A nanobody against a MerR family transcriptional regulator

The surface under discussion belongs to a MerR family transcriptional regulator from Gammaproteobacteria. It includes a helical stretch where leucine and methionine mix with glutamates, along with nearby strand and loop residues and a few phenylalanines. Our binder is a nanobody of 126 residues. Nothing here was measured: structures and binding effects alike are computed predictions.

Target sequence: MLSRLISRAIIVASLFLSCSSFAAEYDENTVWIDVRPARDFRKGHIEGAINIFHGDIGHKIFQSITDVFKEVHIYDGNNGTFAGLSLEMLMEMGFQEVINEGGYESLLIKLGLSDN

Starting nanobody: QVQLVESGGGLVQAGGSLRLSCAVSGRTSSIEYAGWFRQAPGKEREFVATIRWSKGSPLYADSVKGRFTISRDTAKNMVFLQMNSLKIEDTALYYCAVALLRYDDSNPYPTAKWYWGQGTQVTVSS

Folding the sequences together gives this model.
């Protein structure tokens, strides 16, 4: 837990000093999935996230991720409802740890990346 | 909290068949999913098949569709994998697994807790 927070802080600090961009927490065992429509993803997303529309999770996930032991973080475009449905599908497919991060805007605030 | 014991692995010629079995014991009343996964030497553990415990609805990896069939017996707490038309690339350690839902006060959505057996070796020879 602490090592992930330290990693996030280091990455954010480095990007903040060199150029104003944020990257998703990079851990070789962690992956981020944006389940919004591709149009919303192109307008802005957590850097490094993979875009798979929530309706396509069961169909497309193994084209992107084959290791069900990866820690998966999912967010959607609102309040985490579609991320929750995607989480249920991933659990059925054997993913060991899937975390619903809620909506994109709330996630930006939580990560200190809000335009506000 | 659950224990899983696989059996039925072994050596088989390409084109042959094997049936894997898995006995699940312990706290089995809340199983949501069961499945089979495999790991070949030098590769990641990969999804093979899962089944919803109550409905019996299966999901398969593309590489095994039409050749493998997952099933379960909810009365006996057993999970099975019928493997037909075996290929050399099916050689792997095969793990049985079951998922129980985990609820955490800090998370409004349940997550799966998967429990694993020790695996049974399947070796396909030419």
């Amino acid at each position: 837990m602490l090592s992930r927070l330290i990693s996030r802080a280091i990455i954010v600090a480095s990007l903040f000093l060199s150029c104003s961009s944020f990257a998703a927490e990079y851990d070789e065992n962690t992956v981020w999935i944006d389940v919004r429509p591709a149009r919303d993803f192109r307008k802005g997303h957590i850097e490094g996230a993979i875009n798979i529309f929530h309706g396509d999770i069961g169909h497309k996930i193994f084209q992107s991720i084959t290791d069900v032991f990866k820690e998966v973080h999912i967010y959607d475009g609102n309040n985490g409802t579609f991320a929750g449905l995607s989480l249920e599908m991933l659990m059925e497919m054997g993913f060991q740890e899937v975390i619903n991060e809620g909506g994109y805007e709330s996630l930006l605030i939580k990560l200190g990346l809000s335009d506000n | 909290q659950v224990q899983l014991v696989e059996s039925g692995g072994g050596l088989v010629q390409a084109g042959g068949s094997l049936r894997l079995s898995c006995a699940v014991s312990g706290r089995t009343s809340s199983i949501e999913y069961a499945g089979w996964f495999r790991q070949a030497p030098g590769k990641e553990r990969e999804f093979v098949a899962t089944i919803r415990w109550s409905k019996g609805s299966p999901l398969y990896a593309d590489s095994v569709k039409g050749r493998f069939t997952i099933s379960r017996d909810t009365a006996k707490n057993m999970v099975f994998l019928q493997m037909n038309s075996l290929k050399i690339e099916d050689t792997a350690l095969y793990y049985c697994a079951v998922a129980l839902l985990r609820y955490d006060d800090s998370n409004p959505y349940p997550t799966a807790k998967w429990y694993w057996g020790q695996g049974t070796q399947v070796t396909v020879s030419s």

Numbering runs sequentially along each chain, without an antibody scheme. Each variant is made from, and compared with, the best design so far, called the parent. The starting nanobody has no reliably modelled position on the target.

Does the E32R variant retain less affinity for the target than the parent? Prediction: No, it should hold more. With arginine in place of glutamate in CDR1, the binder settles onto the helix, where Arg32 forms a salt bridge with target Glu88 and rests against Met91. The charge reversal plausibly turns repulsion from an acidic patch into attraction. We keep E32R.

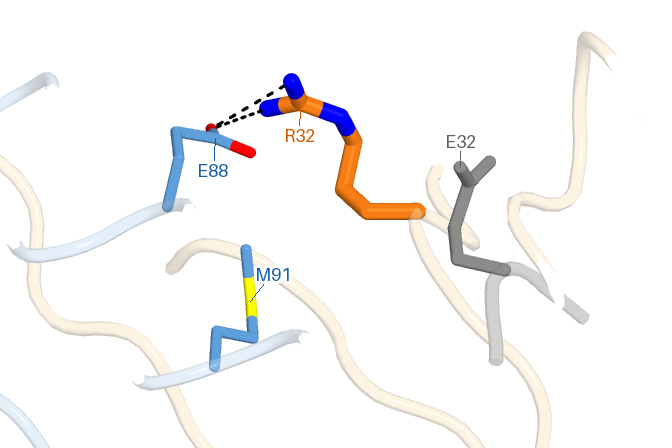
E32R, with the old side chain in gray, the new one in orange, and target Glu88 and Met91 in blue. Each close-up shows one of several predicted models, with close polar atoms joined by dashes; the text goes by what most predictions agree on, which may be fewer bonds.

Could L100Q weaken the interaction with the target? Prediction: Unlikely; it should strengthen it. Leu100 in CDR3 only grazes target Met91, and Gln100 makes no lasting contact, so the contacts do not explain the gain. Perhaps a polar side chain suits a position with so little to pack against. L100Q joins the parent.

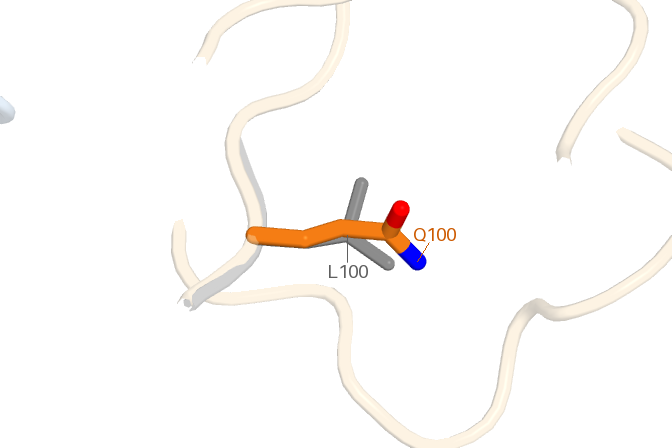
L100Q, with no target residue near enough to be drawn.

What happens to binding if we go with A112V? Prediction: Binding gets weaker. Ala112 in CDR3 lies against target Leu87 and Met91 and shares a backbone hydrogen bond with Val98. Valine keeps all this and adds packing on Val98. However, binder Pro110 loses its hydrogen bond to target Asn100, and binder Trp114 loses those to target Met91 and Gln96. The added bulk may displace the surrounding loop. The parent stays as it is.

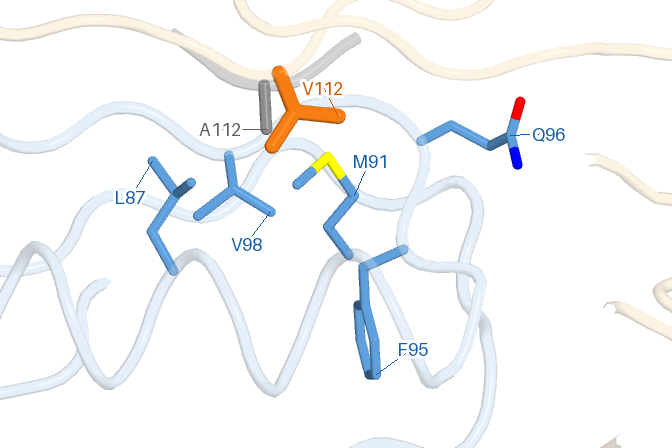
A112V beside target Leu87, Met91, Gln96 and Val98.

Does Y33V/A112V leave binding intact? Prediction: Yes, and it should improve it greatly. In CDR1, Val33 gives up the tyrosine's hydrogen bond to target Glu88 but still meets Met91 and Glu92. Val112 stays on target Leu87 and Met91, without the backbone bond to Val98. Binder Phe37 moves from target Gly94 to Phe69, and binder Arg52 and Leu59 gain packing on target Glu92 and Phe62, respectively. Meanwhile, binder Tyr109 leaves target Glu101, and binder Pro110 loses its bond to target Asn100.

Since A112V alone is unfavorable, Y33V makes the difference here, perhaps because removing the ring lets the nanobody seat itself differently. Whether Y33V needs Val112 is untested. Both substitutions are carried forward.

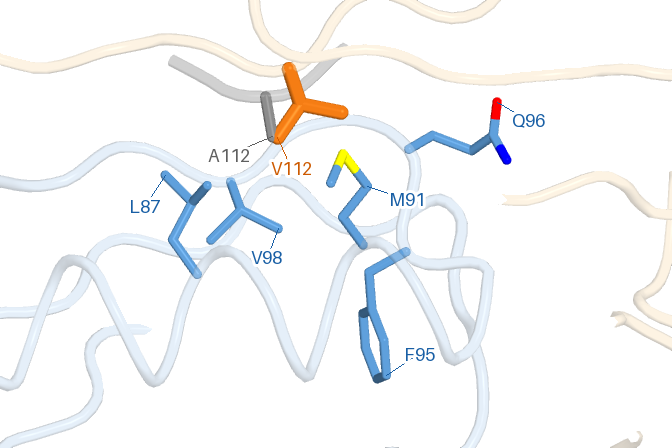
The A112V substitution of Y33V/A112V, with target Leu87, Met91 and Val98.

Is R52F/L101M harmful or helpful? Prediction: Very harmful, apparently. Phe52 in CDR2 still touches target Glu92 but cannot form the arginine's salt bridge. In CDR3, Met101 keeps the leucine's contact with target Met91 while trading Glu88 for Leu87. Binder Leu59 and Tyr109 also lose packing on target Phe62 and Asn79, respectively. The missing charge pair is a reasonable suspect, though the two substitutions cannot be separated. Neither is kept.

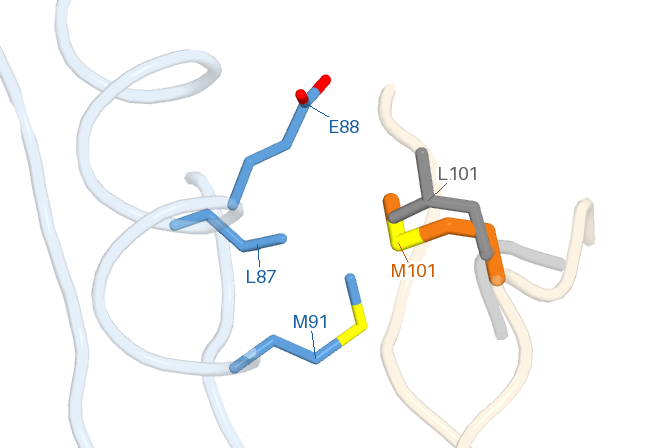
L101M near target Leu87, Glu88 and Met91.

Does the T50Q/Y109W variant retain less affinity than the parent? Prediction: Yes, it is expected to retain far less. In the parent, Thr50 of CDR2 hydrogen bonds to the backbone of target Glu92. Tyr109 of CDR3 bonds to the backbone of target Asn79 and lies across Asn79, Gly80, Asn100 and Gly102. The variant cannot be placed with confidence. Either larger side chain might spoil a closely spaced hydrogen bond, and we drop both.

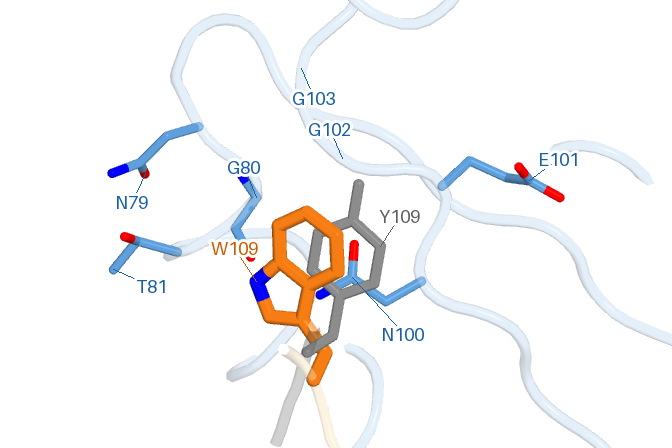
Y109W with target Asn79, Gly80, Asn100 and Gly102.

Could L59Y weaken the interaction? Prediction: Unlikely; it should stay similar. Leu59 in CDR2 sits against target Phe62 and Met93, whereas tyrosine sits against Glu92 and Met93. Binder Phe47 picks up the contact with Phe62, which may compensate. With nothing gained, the parent keeps its leucine.

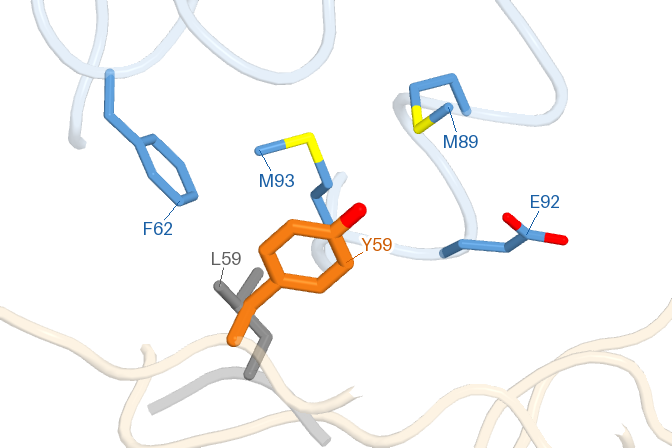
L59Y among target Phe62, Met89, Glu92 and Met93.

What happens to binding with A99V? Prediction: It gets much weaker. At this CDR3 position, alanine and valine both touch target Met91, so the contacts offer no explanation. One possibility is that the space accepts a methyl group but not a branched side chain. Ala99 stays.

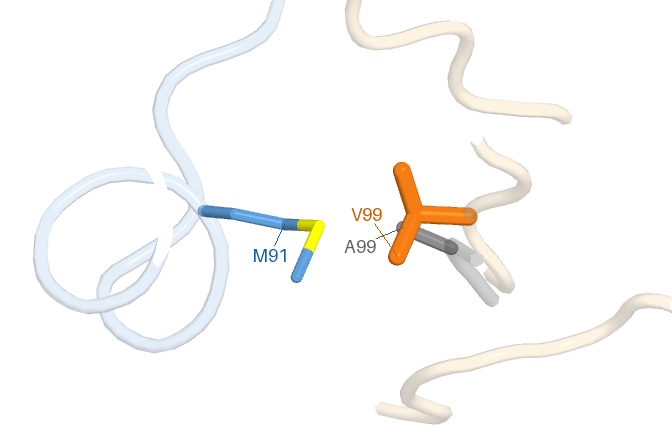
A99V next to target Met91.

Does V112Y leave binding intact? Prediction: No, it should impair it severely. Tyrosine keeps the valine's contacts with target Leu87 and Met91, reaches Phe95 and Val98, and hydrogen bonds to the Phe95 backbone. Yet binder Leu101 loses its packing on target Glu88, as does binder Tyr109 on target Asn79. The ring seems to win local contacts at the expense of the fit of CDR3 as a whole. We keep valine.

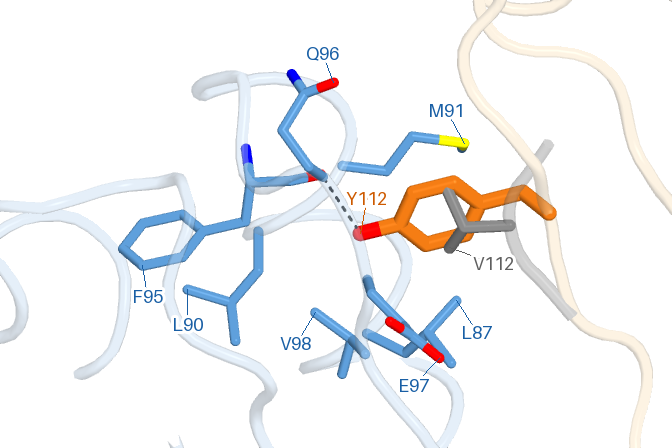
V112Y with target Leu87, Met91, Phe95 and Val98.

Is V33L harmful or helpful? Prediction: Decidedly harmful, it appears. Val33 nestles against target Met91 and Glu92, but with leucine there the model finds no convincing arrangement of the complex. Both residues are hydrophobic, so length or shape is the likely problem. The substitution is set aside.

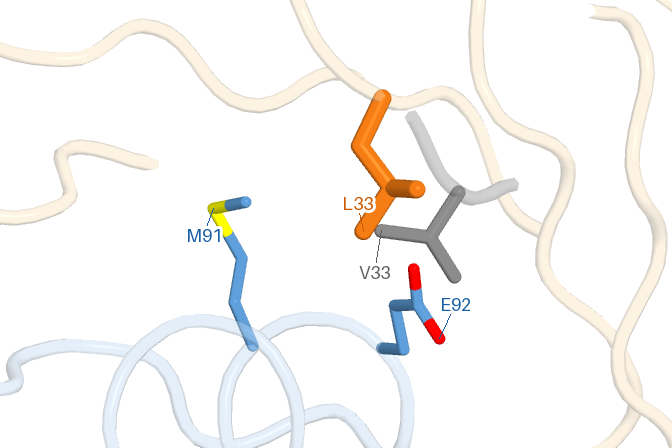
V33L beside target Met91 and Glu92.

Does the Y109T/W114T variant retain less affinity than the parent? Prediction: Yes, far less. In the parent's CDR3, Tyr109 covers the target loops around Asn79 and Gly102, while Trp114 lies on target Gly94 and Gln96 and hydrogen bonds to the Phe95 backbone. With two threonines, no dependable binding mode emerges. Flat rings can cover backbone exposed at glycines, and threonine is probably too short to do so, although we cannot tell which loss matters more. Both aromatics remain.

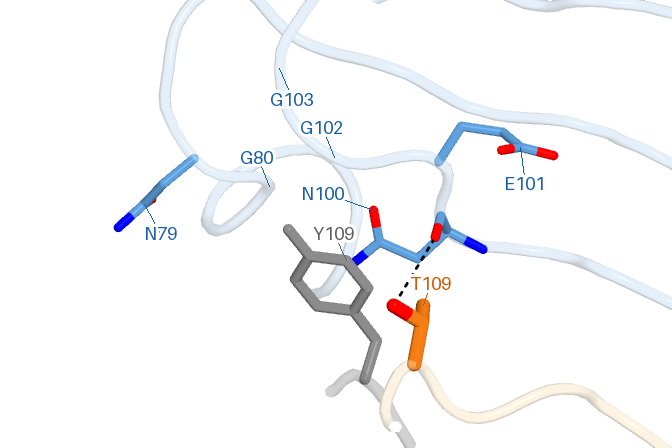
Y109T with target Asn79, Gly80, Asn100 and Gly102.

Could D104S weaken the interaction? Prediction: Unlikely; it should remain about the same. Neither aspartate nor serine at this CDR3 position holds a contact with the target. Binder Tyr109 loses its packing on target Asn79 at no evident cost, which cautions us against blaming that contact alone in other variants. The parent is unchanged.

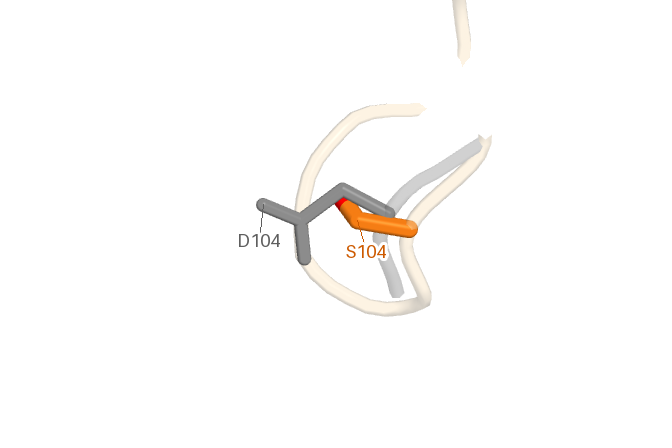
D104S, with no target residue close enough to show.

What happens to binding if we go with V33A/P110V? Prediction: Binding gets far weaker. Ala33 still reaches target Glu92 but no longer Met91. In CDR3, Pro110 only brushes target Leu87, and Val110 brushes Leu87 and Asn100. Binder Tyr109 loses its hydrogen bond to target Asn79, while binder Phe37 and Val112 gain contacts with target Gln96 and Val98, respectively. Alanine may be too small, or the loop may need proline's rigidity; this pair cannot tell us which. Neither substitution goes forward.

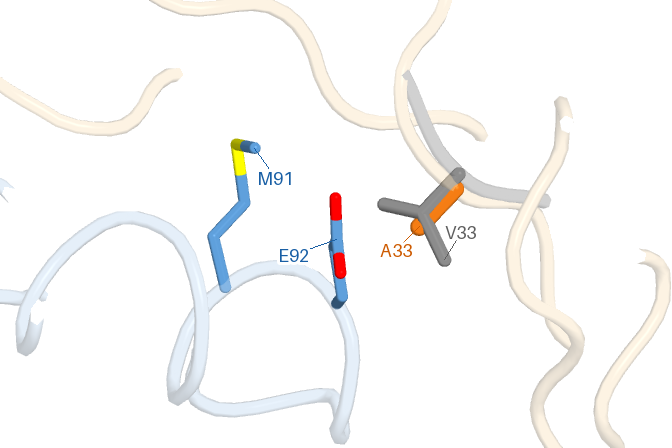
V33A near target Met91 and Glu92.

Does V112F leave binding intact? Prediction: No, it is expected to impair it badly. Beyond the valine's partners, target Leu87 and Met91, phenylalanine touches the whole stretch from Phe95 to Val98, and binder Phe37 gains target Gly94. But binder Leu59 comes away from target Phe62, and binder Leu101 from target Glu88. The resemblance to V112Y suggests that the trouble is the ring's bulk, with or without a hydroxyl. Val112 stays.

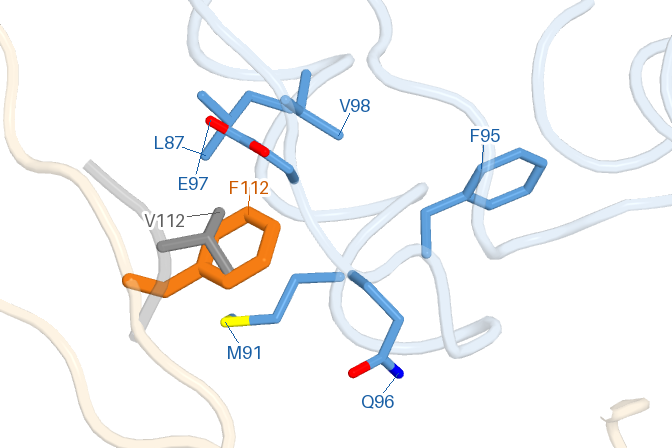
V112F with target Leu87, Met91 and Phe95 through Val98.

Is V33I harmful or helpful? Prediction: Strongly harmful, apparently. Isoleucine branches like valine and is just one carbon larger, yet it keeps only the contact with target Glu92 and loses Met91. Binder Leu59 also parts from target Phe62, suggesting that even a little extra volume here shifts the nanobody. The parent retains valine.

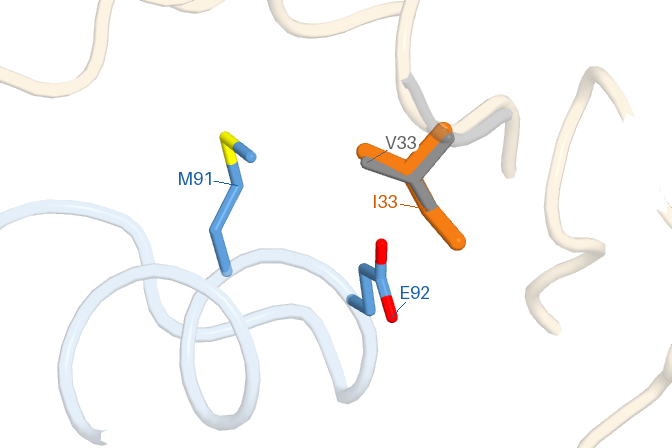
V33I next to target Met91 and Glu92.

The best design overall is therefore E32R/Y33V/L100Q/A112V. It is predicted to bind far better than the starting nanobody, and its interface is modelled with confidence.

Final sequence: QVQLVESGGGLVQAGGSLRLSCAVSGRTSSIRVAGWFRQAPGKEREFVATIRWSKGSPLYADSVKGRFTISRDTAKNMVFLQMNSLKIEDTALYYCAVAQLRYDDSNPYPTVKWYWGQGTQVTVSS

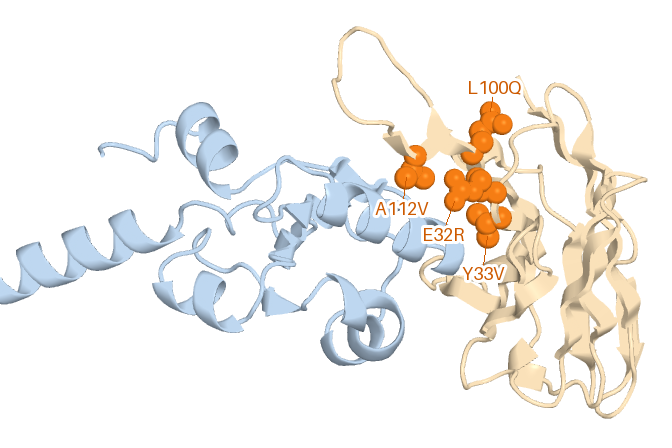
The final complex, with the target in pale blue, the binder in pale orange, and side chains that differ from the start as orange spheres.

So what does this target want from a binder? The predictions favor positive charge facing its helical glutamates: in the final design, binder Arg32 pairs with target Glu88 and Glu92, and binder Arg52 with Glu92. Around target Met91 they favor closely sized aliphatic side chains, with Val33, Ala99 and Val112 joined by Leu101. On the target's loops they favor keeping binder Tyr109 and Trp114, which combine broad packing with hydrogen bonds to backbone. Binder Thr50 supplies another such bond, Leu59 covers target Phe62 and Met93, and framework residues Phe37, Arg45 and Trp116 gather on target Phe69, although those framework positions are never varied.

The models prefer glutamine to leucine at binder position 100 and tolerate the substitutions tried at 59 and 104. They argue against glutamate at 32, anything larger than valine at 33, valine at 99 and aromatic rings at 112. Above all, they favor a side chain that lets the whole interface sit well over one that merely adds contacts of its own.